# Editing an antibody against a Campylobacterales carrier domain-containing protein

Target sequence: MKINLLKKEEKMETKIIKIASELFESNITIESKIGDVENWDSLGQINLFMAIESDLGLSFDPDDVIANDTIKKIIELIDRNKL

Starting antibody Fv, numbered sequentially along each chain: VH: EVKLHQSGAELVNPGASVKISCKAPGYTFTRQAIEWVKQRPGHGLEWIGEIQPKKGKTNYNEKFKDKATFTADTSSNTAYMQLSSLTSDDSAVYYCAKNIPKYWGQGTTVTVSS VL: DIELTQSPSSMYASLGERVTITCKASQDISDILNWFQQKPGKSPKTLIYHDDILQDGVPSRFSGSGSGQDYSLIISSLEFEDMGIYYCLQRYKKGQTFGGGTKLELK

Predicted starting complex, target first:
Amino acid sequence: MKINLLKKEEKMETKIIKIASELFESNITIESKIGDVENWDSLGQINLFMAIESDLGLSFDPDDVIANDTIKKIIELIDRNKL
Amino acid sequence: EVKLHQSGAELVNPGASVKISCKAPGYTFTRQAIEWVKQRPGHGLEWIGEIQPKKGKTNYNEKFKDKATFTADTSSNTAYMQLSSLTSDDSAVYYCAKNIPKYWGQGTTVTVSS
Amino acid sequence: DIELTQSPSSMYASLGERVTITCKASQDISDILNWFQQKPGKSPKTLIYHDDILQDGVPSRFSGSGSGQDYSLIISSLEFEDMGIYYCLQRYKKGQTFGGGTKLELK
């Protein structure tokens, strides 16, 4: 199927997991949260949101950066911000 | 290139324990988890679990949580896996791995005799 | 746990042939799937991670394809050095699992 071969429209969860995995040089699952890997600490949380902003062309409020500390929460935040 | 060096082959009695080591370069030891993988002939590869070396946080495959225990020593840049209550099913090659994993140790063969 | 079923379990192929090895997951794993090669007597070597990221030093004849539950490792033109066993691994959820492996032999 040509659409599947192009992979143009990745799911948001795929994009976020890939960004986090690359940034932290670590296995990141859909169930991962801050502290699960060495590099995902408070500074890592800031760096993760900066990478997401850069890769996806988004902007986040500082309160949202602090509050959304799991992969699932980050995805839900992004889905809400599409409004 | 990151090189992971594992301890040598072990021949052990049933019911005993064995401890396998995995040494990484100091500049990378705490950067990623140390993961452990089991390989038996005819059974392929099985993920045992991982340890975050700096924090000591572990994550075990449920199948192995009563079999394997991970520790890490940041002063020697060495991770350890202890296997307890050994049976013939534990005879395998055990690998450590790092960074998603990109880097694999050379393997440690454990043979549980009768 | 997410089960990965590799097909075929073993195969023979000729030099220069296009080879496709499949890995089917018991649920959608959102492309979070890695491919490994293991040559006889050697440690596994990571070829591809997250379905489409080719590791440094891996020949460009290797590629990953798929989505959802269905994934493939493709060797565009088989070379002698490609003999070995190929494994997939899902990293989407905790309880990470390998496929059963595919042994690739030259005719």

Every structure and outcome here is a computed prediction, not a measurement.

## Heavy-chain I100A, light-chain I32Y and Y92R

Q: What is the net effect of these edits on binding?

A: A large predicted loss, so the starting design remains the incumbent. Originally, heavy-chain Ile100 rests against target Glu25 and Ser26, while light-chain Ile32 and Tyr92 meet target Ile17. The variant cannot be placed reliably, and no single edit can be blamed.

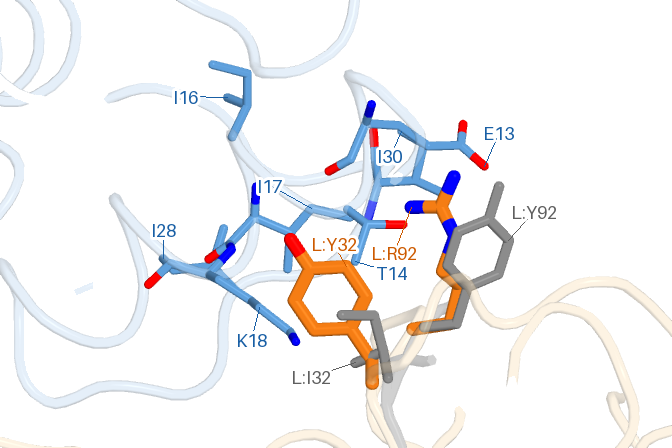
Light-chain Y92R and I32Y overlaid on the earlier pose near target Glu13, Ile17 and Ile30, with old side chains gray, new ones orange and target residues blue. Dashes in these pictures mark polar contacts in a single prediction; the discussion ignores those that don't recur across predictions.

## Heavy-chain N99D and I100F, light-chain S30A

Q: Would ordering this variant give me a better binder?

A: No, it is predicted to be equivalent, and the incumbent stays. Heavy-chain Phe100 adds contact with target Ser21, while heavy-chain Asp99 makes no lasting contact. Light-chain Ala30 loses serine's hydrogen bond to target Glu13. These changes may offset one another.

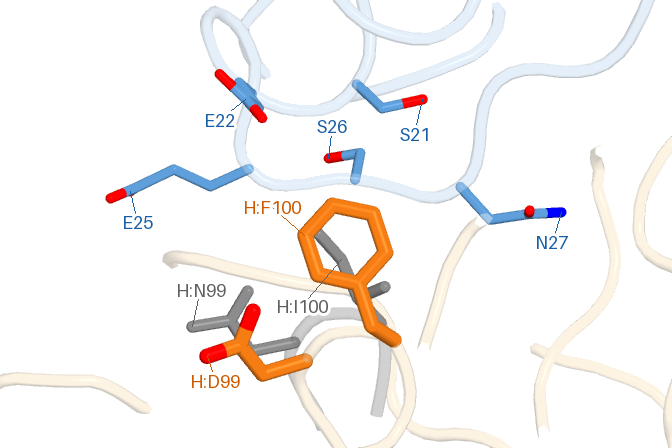
Heavy-chain I100F and N99D near target Ser21, Glu25 and Ser26.

## Heavy-chain Q32N and A33G

Q: Is this pair harmful or helpful to the complex?

A: Helpful in the prediction, and it becomes the incumbent. Heavy-chain Gln32 hydrogen-bonds to target Glu25; the shorter asparagine bonds to that residue's backbone. Heavy-chain Gly33 only grazes target Glu38, but packing grows elsewhere, perhaps because the smaller residues let the loops settle.

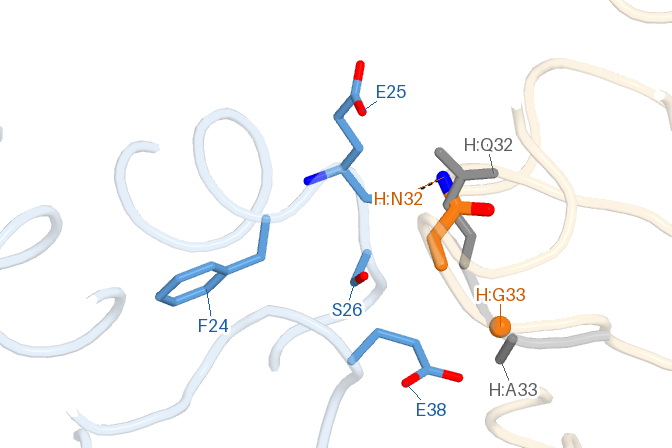
Heavy-chain Q32N and A33G near target Glu25 and Glu38.

## Heavy-chain Q52N

Q: True or false: Q52N would favor binding over the incumbent?

A: False; it strongly disfavors predicted binding and is dropped. Glutamine lies against target Val37 and bonds to the backbone of target Glu38. Asparagine bonds to the target's Asp36 backbone instead and loses Val37, suggesting that reach matters.

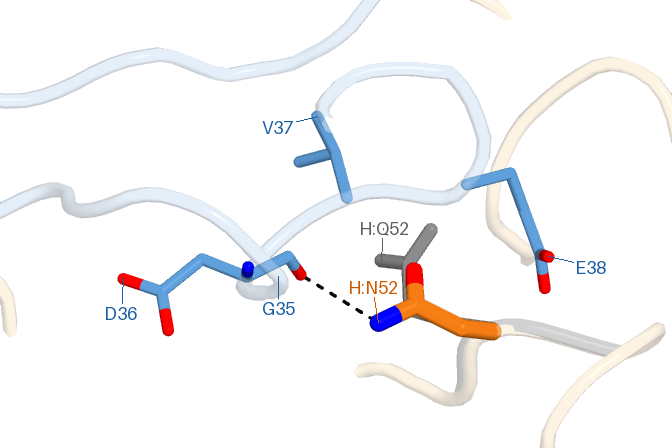
Heavy-chain Q52N near target Asp36, Val37 and Glu38.

## Light-chain Q96L

Q: Is it correct that Q96L outperforms the incumbent?

A: Incorrect; it is predicted to bind far worse, so glutamine stays. Its amide hydrogen-bonds to target Asn27. Nonpolar leucine cannot do this and finds no lasting contact, which probably explains the loss.

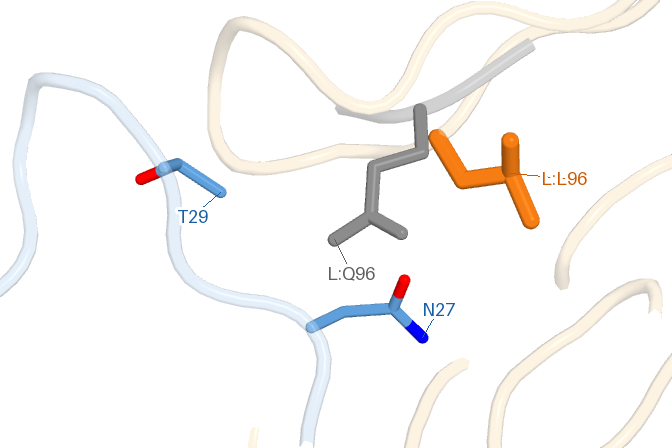
Light-chain Q96L near target Asn27 and Thr29.

## Light-chain D28E, D31G and D52L

Q: What do these edits do to binding overall?

A: They bring a predicted loss and are dropped. The salt bridges from light-chain Asp28 to target Lys11 and light-chain Asp52 to target Lys18 disappear. The new glutamate sits near the similarly negative target Glu13, and the glycine gives up packing against target Thr14.

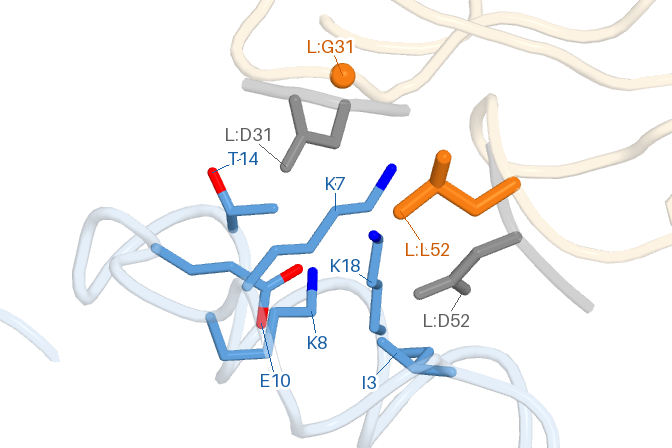
Light-chain D52L and D31G near target Glu10, Thr14 and Lys18.

## Heavy-chain I100V, light-chain R91S

Q: Would I get a better binder by ordering this pair?

A: No, expect an equivalent one; the incumbent stays. Valine keeps contact with target Ser26 and trades target Ser21 for Asn27. Serine loses arginine's hydrogen bond to target Asn27, which seems dispensable here.

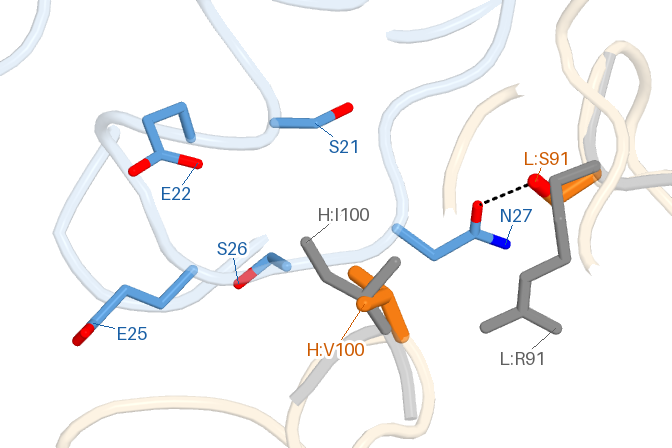
Heavy-chain I100V and light-chain R91S near target Ser21, Ser26 and Asn27.

## Heavy-chain R31L and E50Y, light-chain R91F

Q: Do these edits harm or help the complex?

A: They are predicted to harm it greatly and are discarded. Leucine removes heavy-chain Arg31's salt bridge to target Glu25, and the tyrosine only brushes target Asp36. Phenylalanine touches target Asn27 without light-chain Arg91's hydrogen bond. Heavy-chain Gln52 also loses its bond to the target's Glu38 backbone.

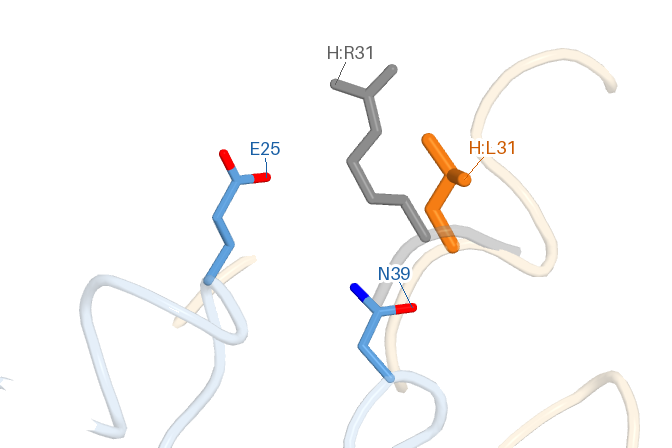
Heavy-chain R31L near target Glu25 and Asn39.

## Heavy-chain T30N and K55W

Q: True or false: this pair would favor binding?

A: False; modelled binding falls sharply, and the incumbent stays. Heavy-chain position 30 remains peripheral. Heavy-chain Lys55 lies along target Gly35, Val37 and Glu38, whereas tryptophan holds only Glu38. A rigid ring may follow this loop less well.

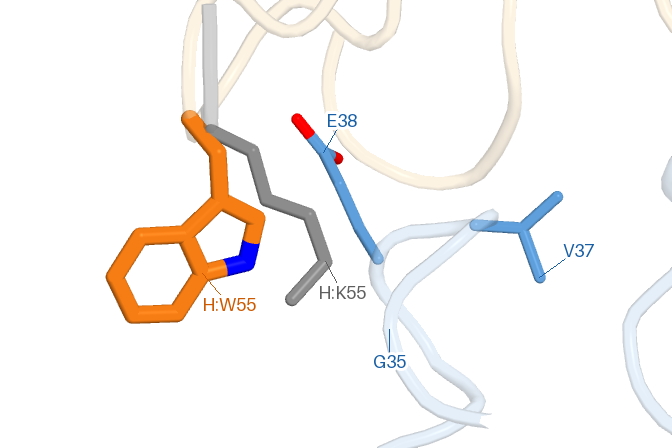
Heavy-chain K55W near target Gly35, Val37 and Glu38.

## Light-chain K93A

Q: Is it correct to say that K93A beats the incumbent?

A: Incorrect; predicted binding is on par, and lysine stays. Alanine loses most of the contact with target Ile30 and Glu31, so that packing appears to contribute little.

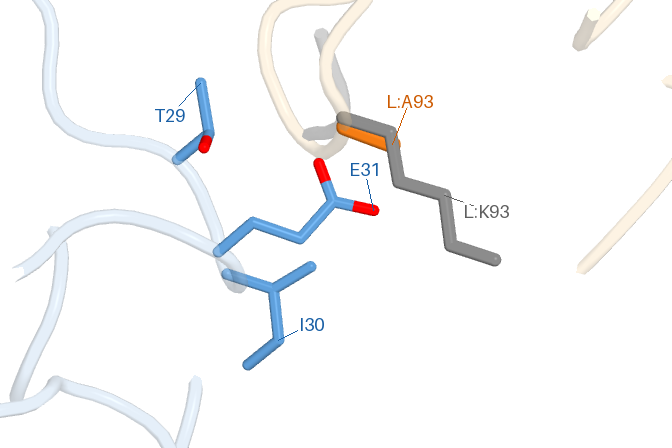
Light-chain K93A near target Ile30 and Glu31.

## Heavy-chain N32I, light-chain I32S

Q: What is this pair's net effect on binding?

A: A large computed loss, so neither edit is kept. Heavy-chain Asn32 bonds to the target's Glu25 backbone, and light-chain Ile32 rests on target Thr14 and Ile17. Reversing their polarity plausibly spoils both sites, but the variant has no dependable pose to confirm it.

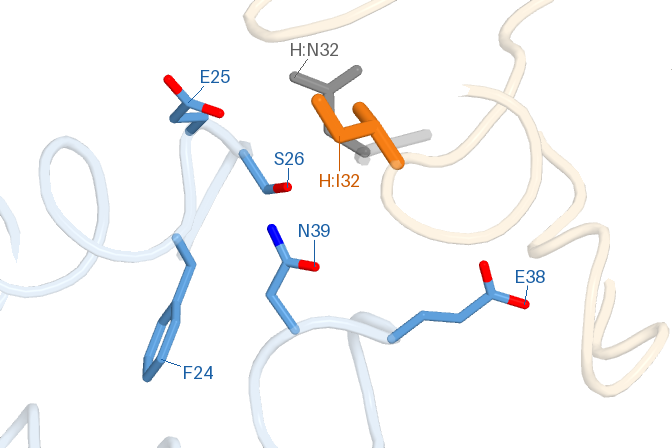
Heavy-chain N32I near target Phe24, Glu25 and Ser26.

## Light-chain D28N, S30W and D52N

Q: Would ordering this variant improve on my current binder?

A: No, it is predicted to be worse and is set aside. The neutral asparagines lose the salt bridges to target Lys11 and Lys18. Tryptophan leans against target Lys11 and Glu13, but the hydrogen bonds from light-chain Ser30 and Tyr92 to that glutamate are gone.

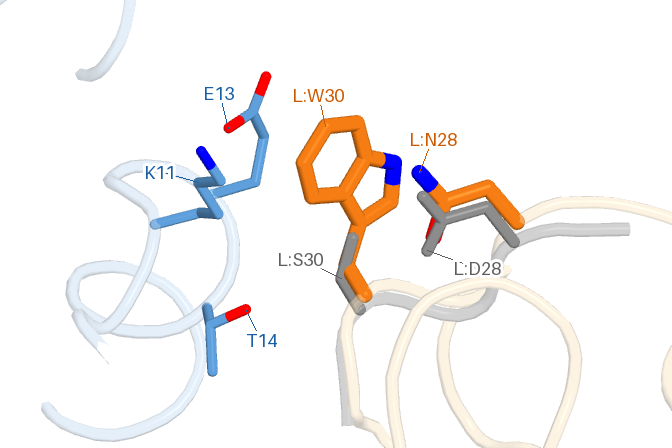
Light-chain S30W and D28N near target Lys11, Glu13 and Thr14.

## Light-chain Y92N

Q: Is Y92N harmful or helpful?

A: Very harmful in the prediction, so tyrosine stays. It covers target Ile17 and Ile30, hydrogen-bonds to target Glu13, and pairs backbones with Ile30. With asparagine, no reliable complex emerges, probably because a small amide cannot replace the ring's nonpolar surface.

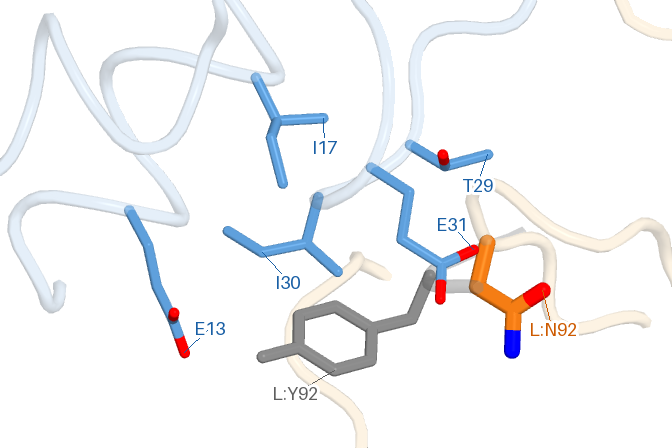
Light-chain Y92N overlaid on the earlier pose near target Glu13, Ile17 and Ile30.

## Heavy-chain N99T, light-chain Y92L

Q: True or false: these edits would strengthen binding?

A: False; predicted binding weakens, and both are dropped. Leucine keeps tyrosine's contacts with target Ile30 but misses target Glu13 and Ile17, suggesting it is only a partial substitute. Threonine also loses heavy-chain Asn99's packing against target Glu25, so the cost may be shared.

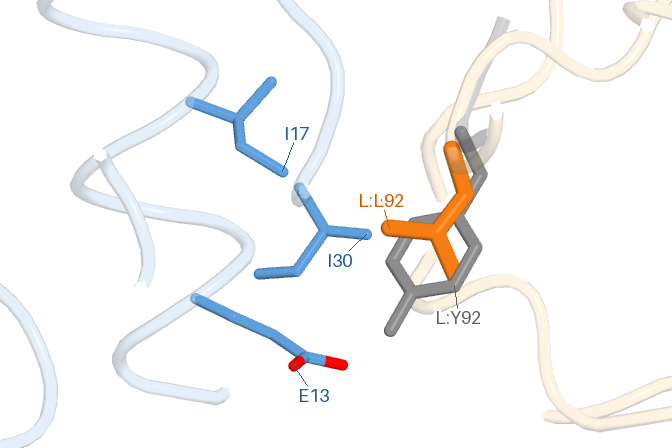
Light-chain Y92L near target Glu13, Ile17 and Ile30.

## Heavy-chain I100M

Q: Is it correct that I100M outperforms the incumbent?

A: Correct; it is predicted to bind better and becomes the incumbent. Isoleucine touches target Ser21 and Ser26, methionine only Ser26, and light-chain Arg91 loses its hydrogen bond to target Asn27. The contacts do not explain the gain.

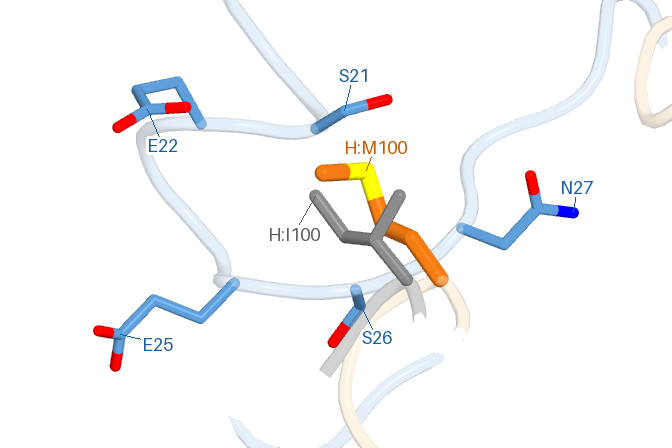
Heavy-chain I100M near target Ser21, Ser26 and Asn27.

## Light-chain H50R

Q: What is the net effect of adding H50R to the incumbent?

A: A large predicted loss, so histidine stays. Arginine keeps contact with target Lys18 and adds a hydrogen bond to target Ser21, while light-chain Asp31 leaves target Thr14. Placing a positive charge beside lysine may outweigh the new bond.

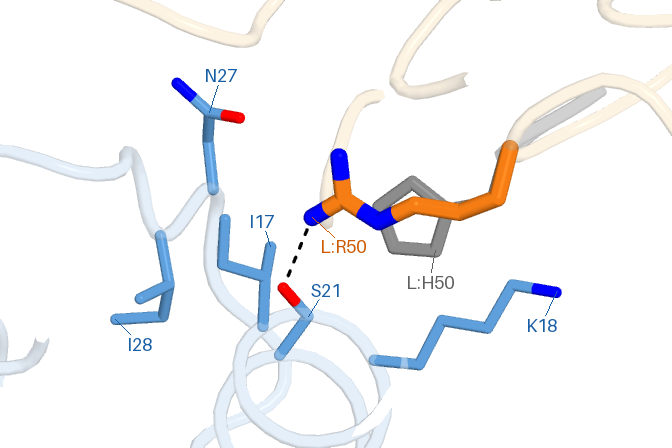
Light-chain H50R near target Lys18 and Ser21.

## Heavy-chain R31K, light-chain D51E and R91G

Q: Would ordering this combination give me a better binder?

A: Yes, by prediction, and it becomes the incumbent. Light-chain Gly91 replaces arginine's packing with a backbone hydrogen bond to target Asn27, which heavy-chain Met100 now touches too. Meanwhile, heavy-chain Lys31 loosens contact with target Glu25 and Asn39, and light-chain positions 51 and 52 lose salt bridges to target Lys8 and Lys18. A closer fit around target Asn27 may compensate, though no edit is isolated.

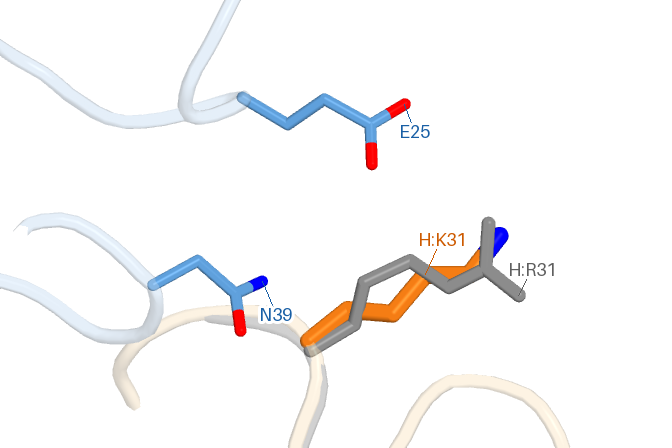
Heavy-chain R31K near target Glu25 and Asn39.

## The resulting design

The overall best carries heavy-chain R31K, Q32N, A33G and I100M with light-chain D51E and R91G. It is predicted to bind far better than the start, with a confidently modelled interface.

Final sequence: VH: EVKLHQSGAELVNPGASVKISCKAPGYTFTKNGIEWVKQRPGHGLEWIGEIQPKKGKTNYNEKFKDKATFTADTSSNTAYMQLSSLTSDDSAVYYCAKNMPKYWGQGTTVTVSS VL: DIELTQSPSSMYASLGERVTITCKASQDISDILNWFQQKPGKSPKTLIYHEDILQDGVPSRFSGSGSGQDYSLIISSLEFEDMGIYYCLQGYKKGQTFGGGTKLELK

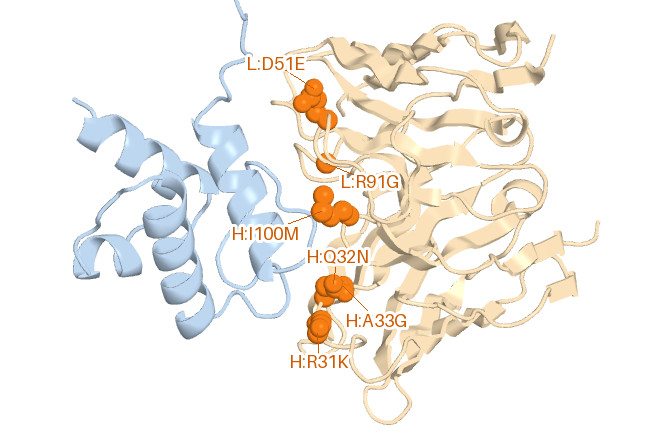
The final complex, with the target pale blue, the binder pale orange and side chains that differ from the start as orange spheres.

## What this target wants

On the light chain, the predictions favor Tyr92, whose ring and hydroxyl span target Glu13, Ile17 and Ile30, and polar Gln96 facing target Asn27. They prefer light-chain His50 to arginine beside target Lys18. Combined edits give more tentative support to light-chain Asp28 opposite target Lys11, aliphatic Ile32 on the same chain, and a tiny residue at light-chain position 91. Light-chain Lys93 appears replaceable.

On the heavy chain, they favor Gln52's reach to the target's Glu38 backbone and flexible, nonpolar Met100 beside target Ser26. Combined edits also point to small heavy-chain Asn32 and Gly33, and to slender heavy-chain Lys55 along target Glu38.

The predictions argue against shortening heavy-chain Gln52, removing the light-chain Tyr92 ring, or swapping hydrogen-bonding amides for nonpolar side chains. An added contact alone is no assurance of better predicted binding.